The target is the bacterial cobalamin biosynthesis protein CbiX.

Target sequence: MARALIIVDHGSRRPEAHAHLLWIAEQVRQRAPELGVYVAHMELAEPSIDTAIDSCVKDGASEIQVHPLFLVPGHHLTQDIPALIQRSSERHPGVRIRMTDAVGSVADLADLILRTL

Starting nanobody, numbered sequentially along the chain like the target: QVQLVESGGGSVQAGGSLRLSCAASGYTASSYANGWFRQAPGKEREGVAALTTGGGKAYYADSVKGRFTVSLDNAKNTVYLQMNSLKPEDTALYYCAAGRVFGVVRLTPEDYDYWGQGTQVTVSA

Here is the predicted structure of the unmutated complex.
């Protein structure tokens, strides 16, 4: 049974933004080699969240965690992403999908900021 | 802000029925997994029933299958737990909860992000 993590950003047409998301994903993968780590975008770039979920399942994942790489919570986190995941989960009835807290919502973010001083 | 408020608890004799309500605000209940948990004095909180997102499937603890029914009223943004054939062993503080879990859901508290304050159910012999 495989576990997957999908790291999601808003998306951008700029190649530098996509490259940075891939770099973040690789940093996570190195620290948690047992996870299948994937990236996705809400818009403007491939893959979409739907496509990433399909890829996780194709690669054998039965448990998927979706991590929003957002600093500020809003309707995306409370409505848009949950609704999108719910629709995708209907195509994969044996798979358990969980949306984590956004990176901007974790208490340790203050510690991270201080470490950059 | 996200809030869950339980109501409908009370005292009843064994064999009786109660219906618990969980009024949700600050989010759309159908977009989340919705669960009911209970905790008797001196015991760990345990899962009772859960609905998948959209209210499509319900899951129950073995101890309540056939007696309890969980449901969602989208128009009222309210989750219900109908409890029939109540037993003294059902006596507990009952909590509703909402979790960002989709597809297969579990009756584990760790999967739920938002919690109500609880409503007491007491079943006398």
């Amino acid at each position: 049974m495989a576990r997957a993590l999908i790291i999601v950003d808003h998306g951008s047409r700029r190649p530098e933004a996509h490259a940075h998301l891939l770099w973040i994903a690789e940093q996570v993968r190195q620290r948690a080699p047992e996870l299948g780590v994937y990236v996705a975008h809400m818009e403007l770039a491939e893959p979409s969240i739907d496509t990433a979920i399909d890829s996780c399942v194709k690669d054998g994942a039965s448990e998927i965690q979706v991590h929003p790489l957002f600093l500020v919570p809003g309707h995306h986190l409370t409505q848009d992403i949950p609704a999108l995941i719910q629709r995708s989960s209907e195509r994969h009835p044996g798979v358990r999908i969980r949306m984590t807290d956004a990176v901007g919502s974790v208490a340790d973010l203050a510690d991270l900021i201080l470490r950059t001083l | 802000q996200v809030q869950l408020v339980e109501s409908g608890g009370g005292s009843v004799q064994a064999g009786g029925s109660l219906r618990l309500s969980c009024a949700a605000s600050g989010y759309t209940a159908s977009s989340y997994a919705n669960g009911w948990f209970r905790q008797a004095p001196g015991k760990e909180r345990e899962g009772v029933a859960a609905l998948t997102t959209g209210g499509g499937k319900a899951y129950y603890a073995d101890s309540v299958k056939g007696r309890f029914t969980v449901s969602l009223d989208n128009a009222k943004n309210t989750v219900y737990l109908q409890m029939n054939s109540l037993k003294p062993e059902d006596t507990a503080l009952y909590y509703c909860a909402a979790g960002r879990v989709f597809g297969v859901v579990r009756l584990t508290p760790e999967d739920y992000d938002y919690w109500g304050q609880g409503t007491q159910v007491t079943v006398s012999a």

All structures and effects on binding described here come from computation, not from measurement.

The first variant swaps R to Y at position 100, in the binder's CDR3. R100 lies against target M99 and D101, hydrogen-bonds to the backbone of M99 and T100, and forms a salt bridge with D101. The result is a large predicted loss. The variant has no reliable placement on the target, probably because a neutral, rigid ring cannot replace arginine's charge and reach.

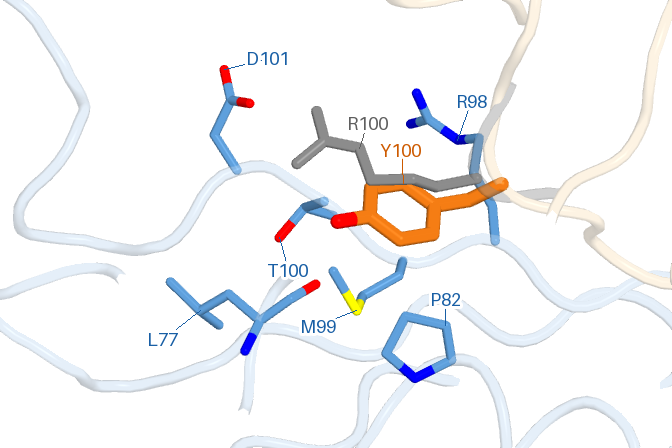
R to Y at 100, overlaid on the earlier pose near target M99, T100 and D101, with the old side chain gray, the new one orange and target residues blue. Each close-up shows one of several predicted models, with close polar atoms joined by dashes; the discussion ignores those that don't recur across predictions.

Next is V to T at position 104 in CDR3. V104 rests against target G94, V95 and R96 and shares a backbone hydrogen bond with V95. This gives a predicted loss, with no dependable pose. Threonine is close to valine in shape, so its hydroxyl may disturb the local fit, but the cause is unclear.

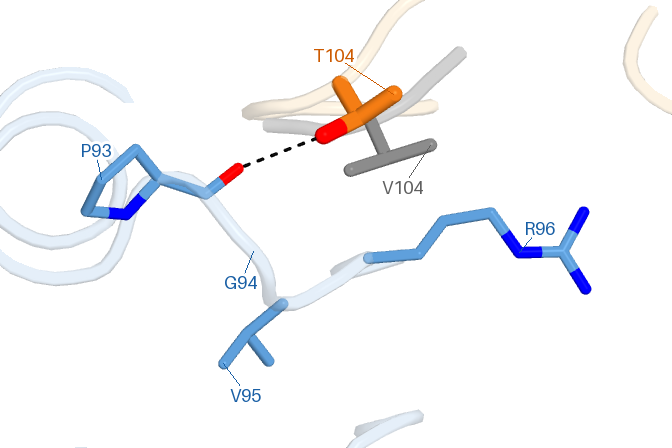
V to T at 104, beside target G94, V95 and R96.

In CDR2, T goes to A at position 53, where the threonine touches Q86 on a target helix. A predicted gain follows, and this variant becomes the parent sequence. A53 keeps the Q86 contact, and binder S31 now meets target P82. The smaller side chain may let CDR1 and CDR2 settle closer to the helix.

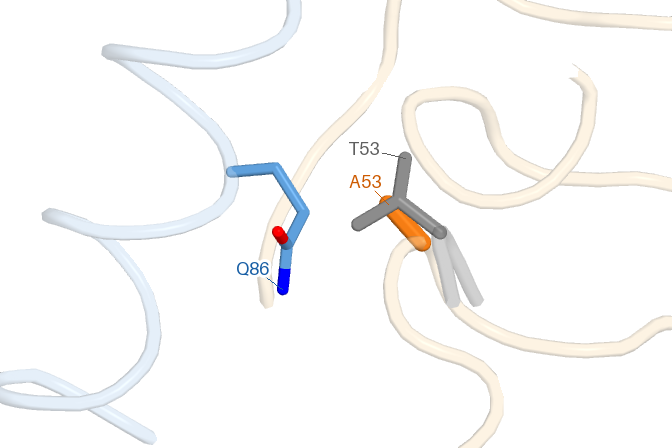
T to A at 53, with target Q86.

The next swap is F to M at position 102 in CDR3. F102 nestles among target P82, I85 and Q86 on the helix and I97 on the strand, and its backbone hydrogen-bonds with that of I97. The predicted loss is large, and no trustworthy complex emerges. Methionine is hydrophobic too, but its flexible chain probably cannot fill the site as a flat ring does.

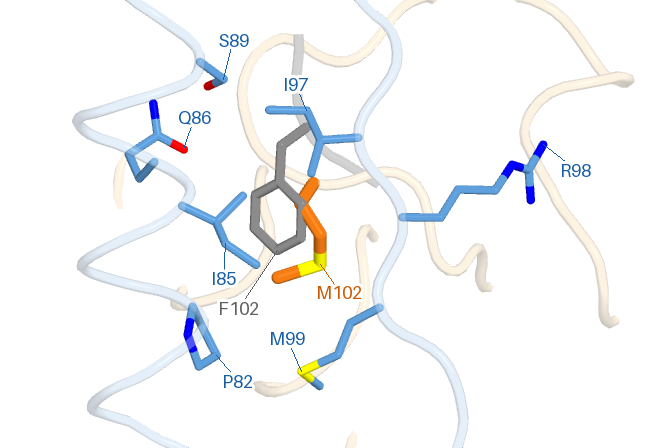
F to M at 102, among target P82, I85, Q86 and I97.

Two CDR3 swaps come together: V to S at position 101 and D to G at position 111. In the parent sequence, V101 leans on target R96 and D111 forms a salt bridge with the same arginine. The pair brings a large predicted loss and leaves the pose uncertain. It removes both a nonpolar contact and a charge partner for R96, and this variant alone cannot separate the two effects.

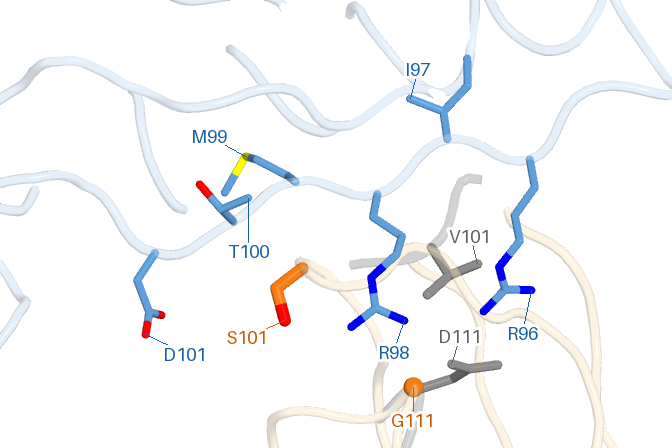
V to S at 101 and D to G at 111, overlaid on the earlier pose near target R96 and R98.

Another variant takes F to I at position 102, replacing the ring that contacts target P82, I85, Q86 and I97. It shows a large predicted loss. No convincing pose is found, perhaps because isoleucine, shorter and branched near the backbone, cannot span the gap between helix and strand.

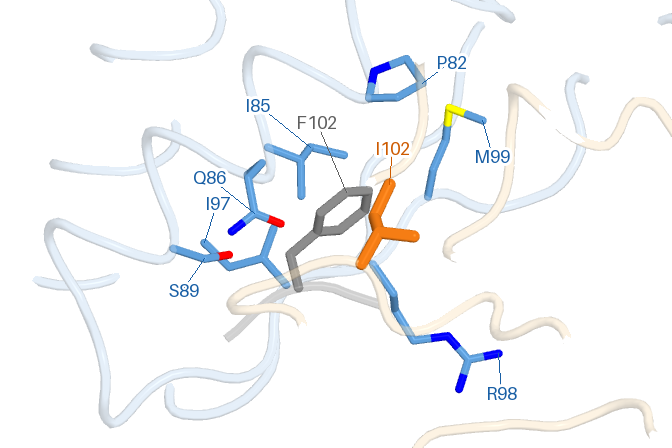
F to I at 102, among target P82, I85, Q86 and I97.

G to S at position 56 in CDR2 is combined with V to D at position 104. G56 makes no consistent target contact, and V104 in this parent sequence touches only target G94. Together they yield a predicted gain, and both are carried forward. S56 still has no regular contact, while D104 just grazes target R96. An acid could be favorable near that arginine, offering an attraction that threonine lacked, but the contact is faint and neither swap can be credited separately.

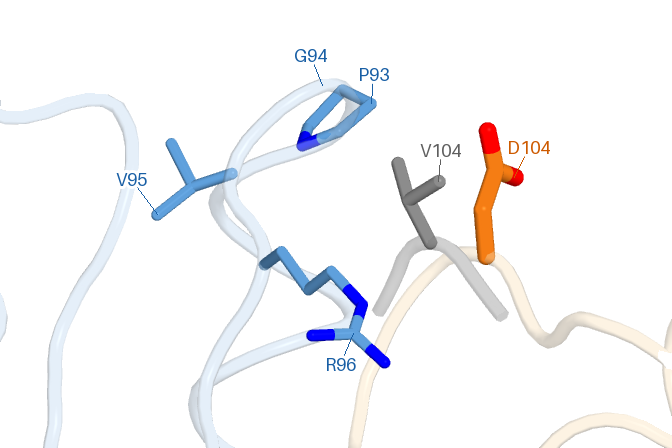
V to D at 104, beside target G94, V95 and R96.

At position 113 in CDR3, D goes to K. D113 forms a salt bridge with target R98. A large predicted loss results. K113 pairs with target D101 instead, and the contacts shift elsewhere. Binder Y32 gains a hydrogen bond to the backbone of target L77, A53 gains one through its backbone to target Q86, and D104 settles against target R96. Meanwhile, binder V2 and G26 lose target T78, and binder S31 loses target P82. Reversing the charge beside R98 seems to shift the binder at a cost the new contacts do not repay.

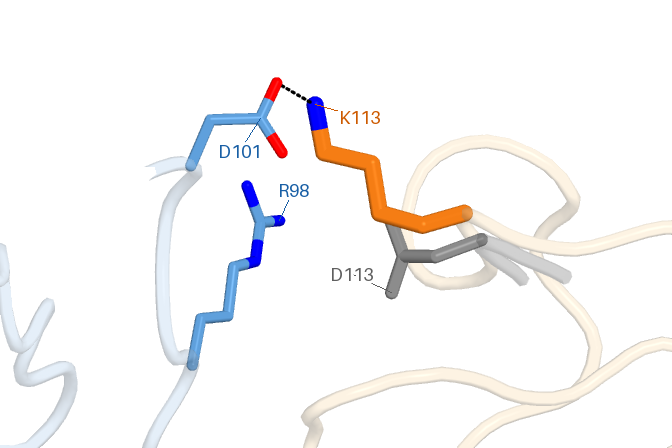
D to K at 113, with target R98 and D101.

Position 102 is then changed from F to V, again at the contact with target P82, I85, Q86 and I97. The outcome is a large predicted loss, without a credible bound arrangement. Valine is smaller still than isoleucine and likely leaves much of the hydrophobic site empty.

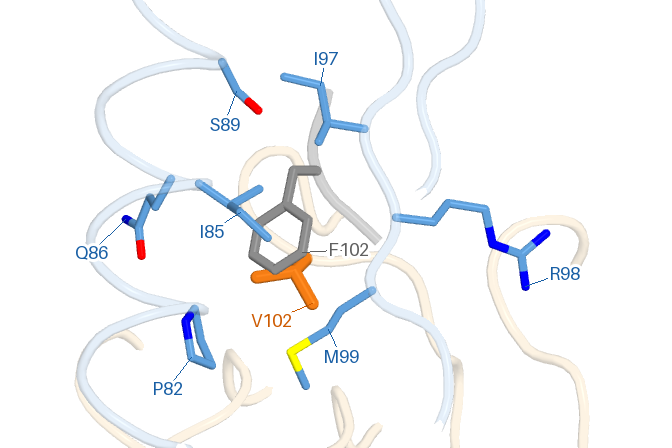
F to V at 102, among target P82, I85, Q86 and I97.

Next door in CDR3, G becomes R at position 103. The glycine only brushes target S89 and V95. This variant takes a large predicted loss and cannot be placed reliably. Arginine may crowd the site, add positive charge near target R96, or disfavor a backbone shape that glycine allows.

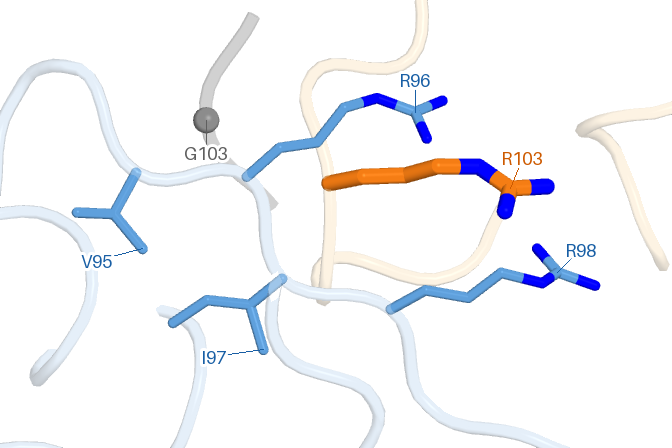
G to R at 103, overlaid on the earlier pose near target V95, R96, I97 and R98.

Y to N at position 27 in CDR1 is paired with F to I at position 102. Y27 makes light contact with target T78 and Q79, while F102 sits between the target's helix and strand. The combination produces a large predicted loss and no settled pose. The isoleucine swap did likewise alone in an earlier parent sequence, so little can be learned about N27.

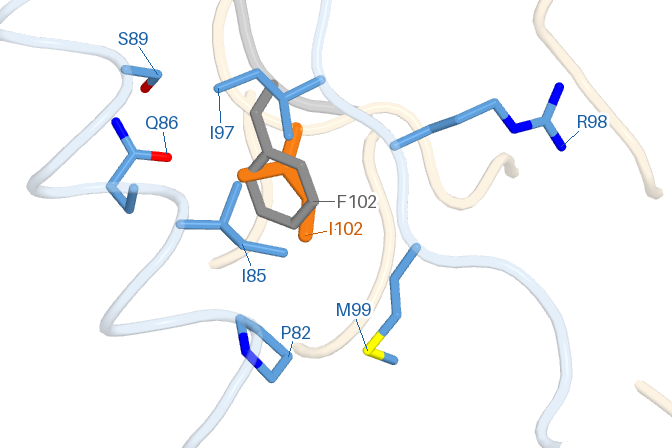
F to I at 102, one of this variant's two swaps, among target P82, I85, Q86 and I97.

Further along CDR3, V goes to A at position 105 and L to R at position 107. Neither original residue touches the target consistently. There is a large predicted loss, and the pose becomes unreliable. Direct contacts do not explain this, though one or both hydrophobic residues may support the loop's shape.

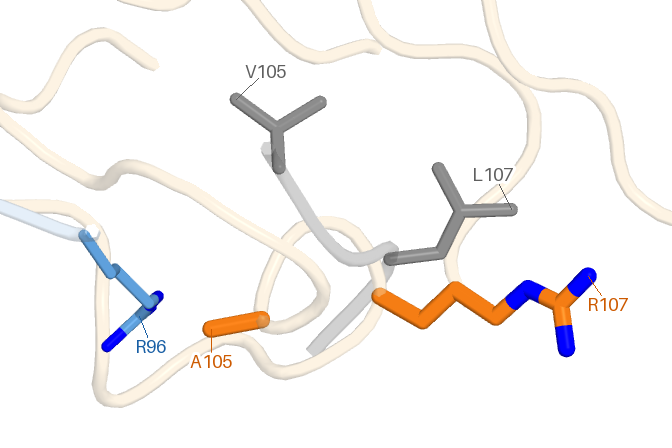
V to A at 105 and L to R at 107, overlaid on the earlier pose near target R96.

D to G at position 111 now appears alone, removing the acid that pairs with target R96. The predicted loss is large, with no well-defined complex. This swap is therefore enough by itself, probably because the salt bridge is gone, although glycine may also loosen the loop.

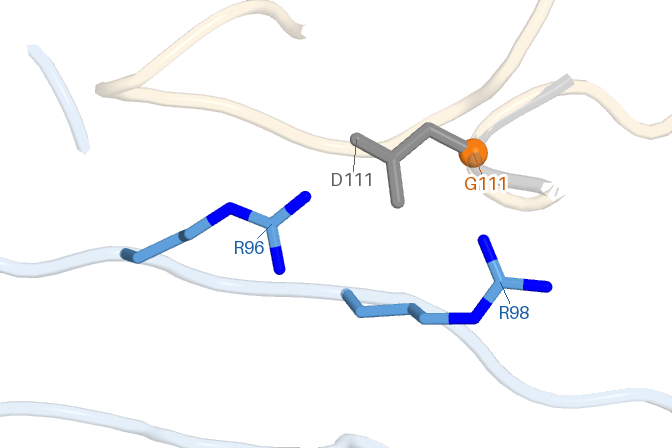
D to G at 111, overlaid on the earlier pose near target R96 and R98.

Another variant joins Y to N at position 32 in CDR1 with D to G at position 111. Y32 hydrogen-bonds to the backbone of target T78 and lies against P82, and D111 pairs with target R96. A large predicted loss follows, and the binder finds no clear position. Asparagine may be too short to replace tyrosine, but G111 alone could account for the result.

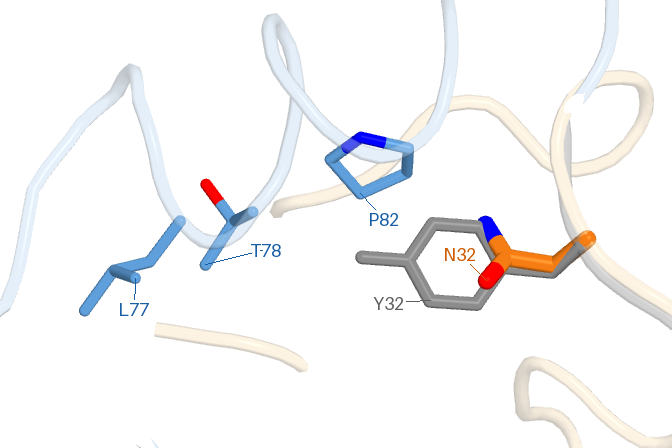
Y to N at 32, overlaid on the earlier pose near target L77, T78 and P82.

D to E at position 113 lengthens the acid that pairs with target R98. This comes out as a predicted loss, milder than with lysine. E113 keeps the salt bridge, and binder D104 moves against target R96. The contacts show no obvious defect, but the extra carbon may make the pairing less well aligned or more costly to hold in place.

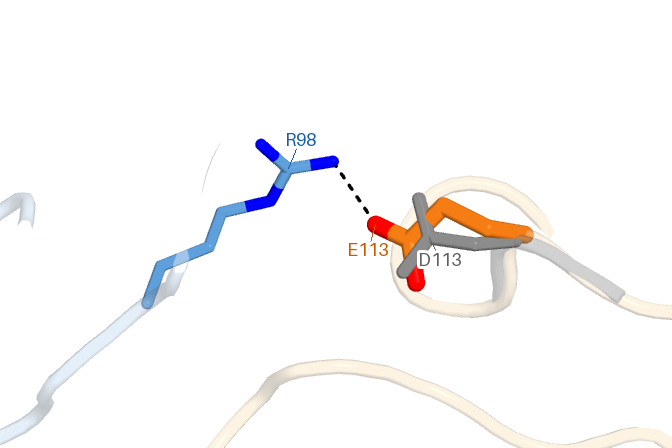
D to E at 113, with target R98.

At position 111, D goes to Y, putting a ring in place of the charge partner of target R96. The variant suffers a large predicted loss and has no dependable pose. Since tiny glycine and bulky tyrosine fare alike, the missing negative charge is the likeliest shared cause.

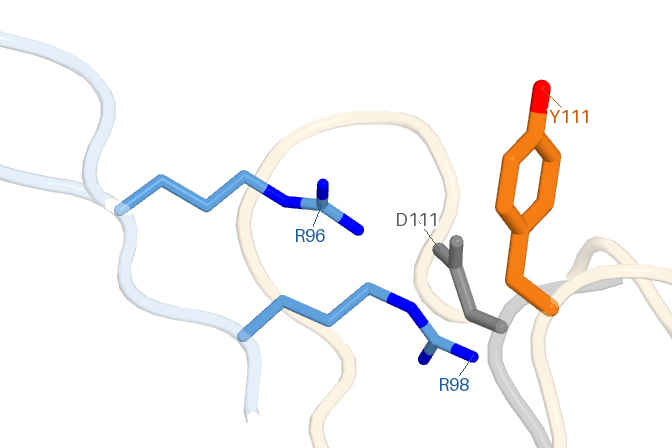
D to Y at 111, overlaid on the earlier pose near target R96 and R98.

F to I at position 102 is tried alone in the current parent sequence, where the ring still meets target P82, I85, Q86 and I97. Once more the predicted loss is large and the placement uncertain. The swaps at 56 and 104 apparently do nothing to relieve the dependence on phenylalanine.

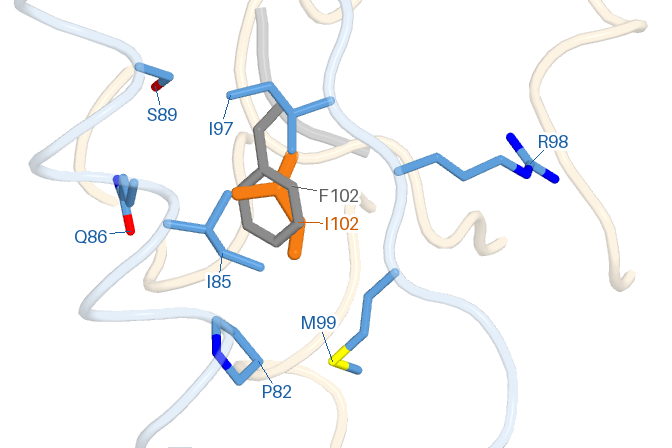
F to I at 102, among target P82, I85, Q86 and I97.

The best design overall carries T to A at position 53, G to S at position 56 and V to D at position 104. It shows a large predicted gain over the start, and its modelled interface is moderately confident.

Final sequence: QVQLVESGGGSVQAGGSLRLSCAASGYTASSYANGWFRQAPGKEREGVAALTAGGSKAYYADSVKGRFTVSLDNAKNTVYLQMNSLKPEDTALYYCAAGRVFGDVRLTPEDYDYWGQGTQVTVSA

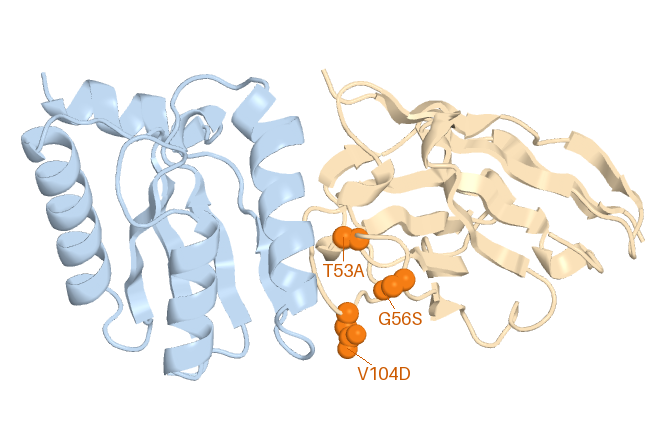
The whole final complex, with the target pale blue, the binder pale orange and the side chains that differ from the start as orange spheres.

Against CbiX, the predictions favor a CDR3 that runs along the target strand from R96 to M99, making backbone hydrogen bonds through binder positions 100 and 102. Phenylalanine is preferred at 102, between the target's helix and strand, over methionine, isoleucine and valine. Three salt bridges surround it: binder R100 with target D101, binder D111 with target R96, and binder D113 with target R98, where aspartate does better than glutamate. On the helix side, small alanine is preferred to threonine at binder position 53, opposite target Q86. Binder Y32 and V101 also make contacts, though neither was changed alone, and S56 and D104 are supported only as a pair.

The predictions argue against removing or reversing the salt-bridge charges, replacing the ring at 102 with an aliphatic side chain, or putting arginine at 103. They also counsel care with binder V105 and L107, which may matter even without steady contact with the target.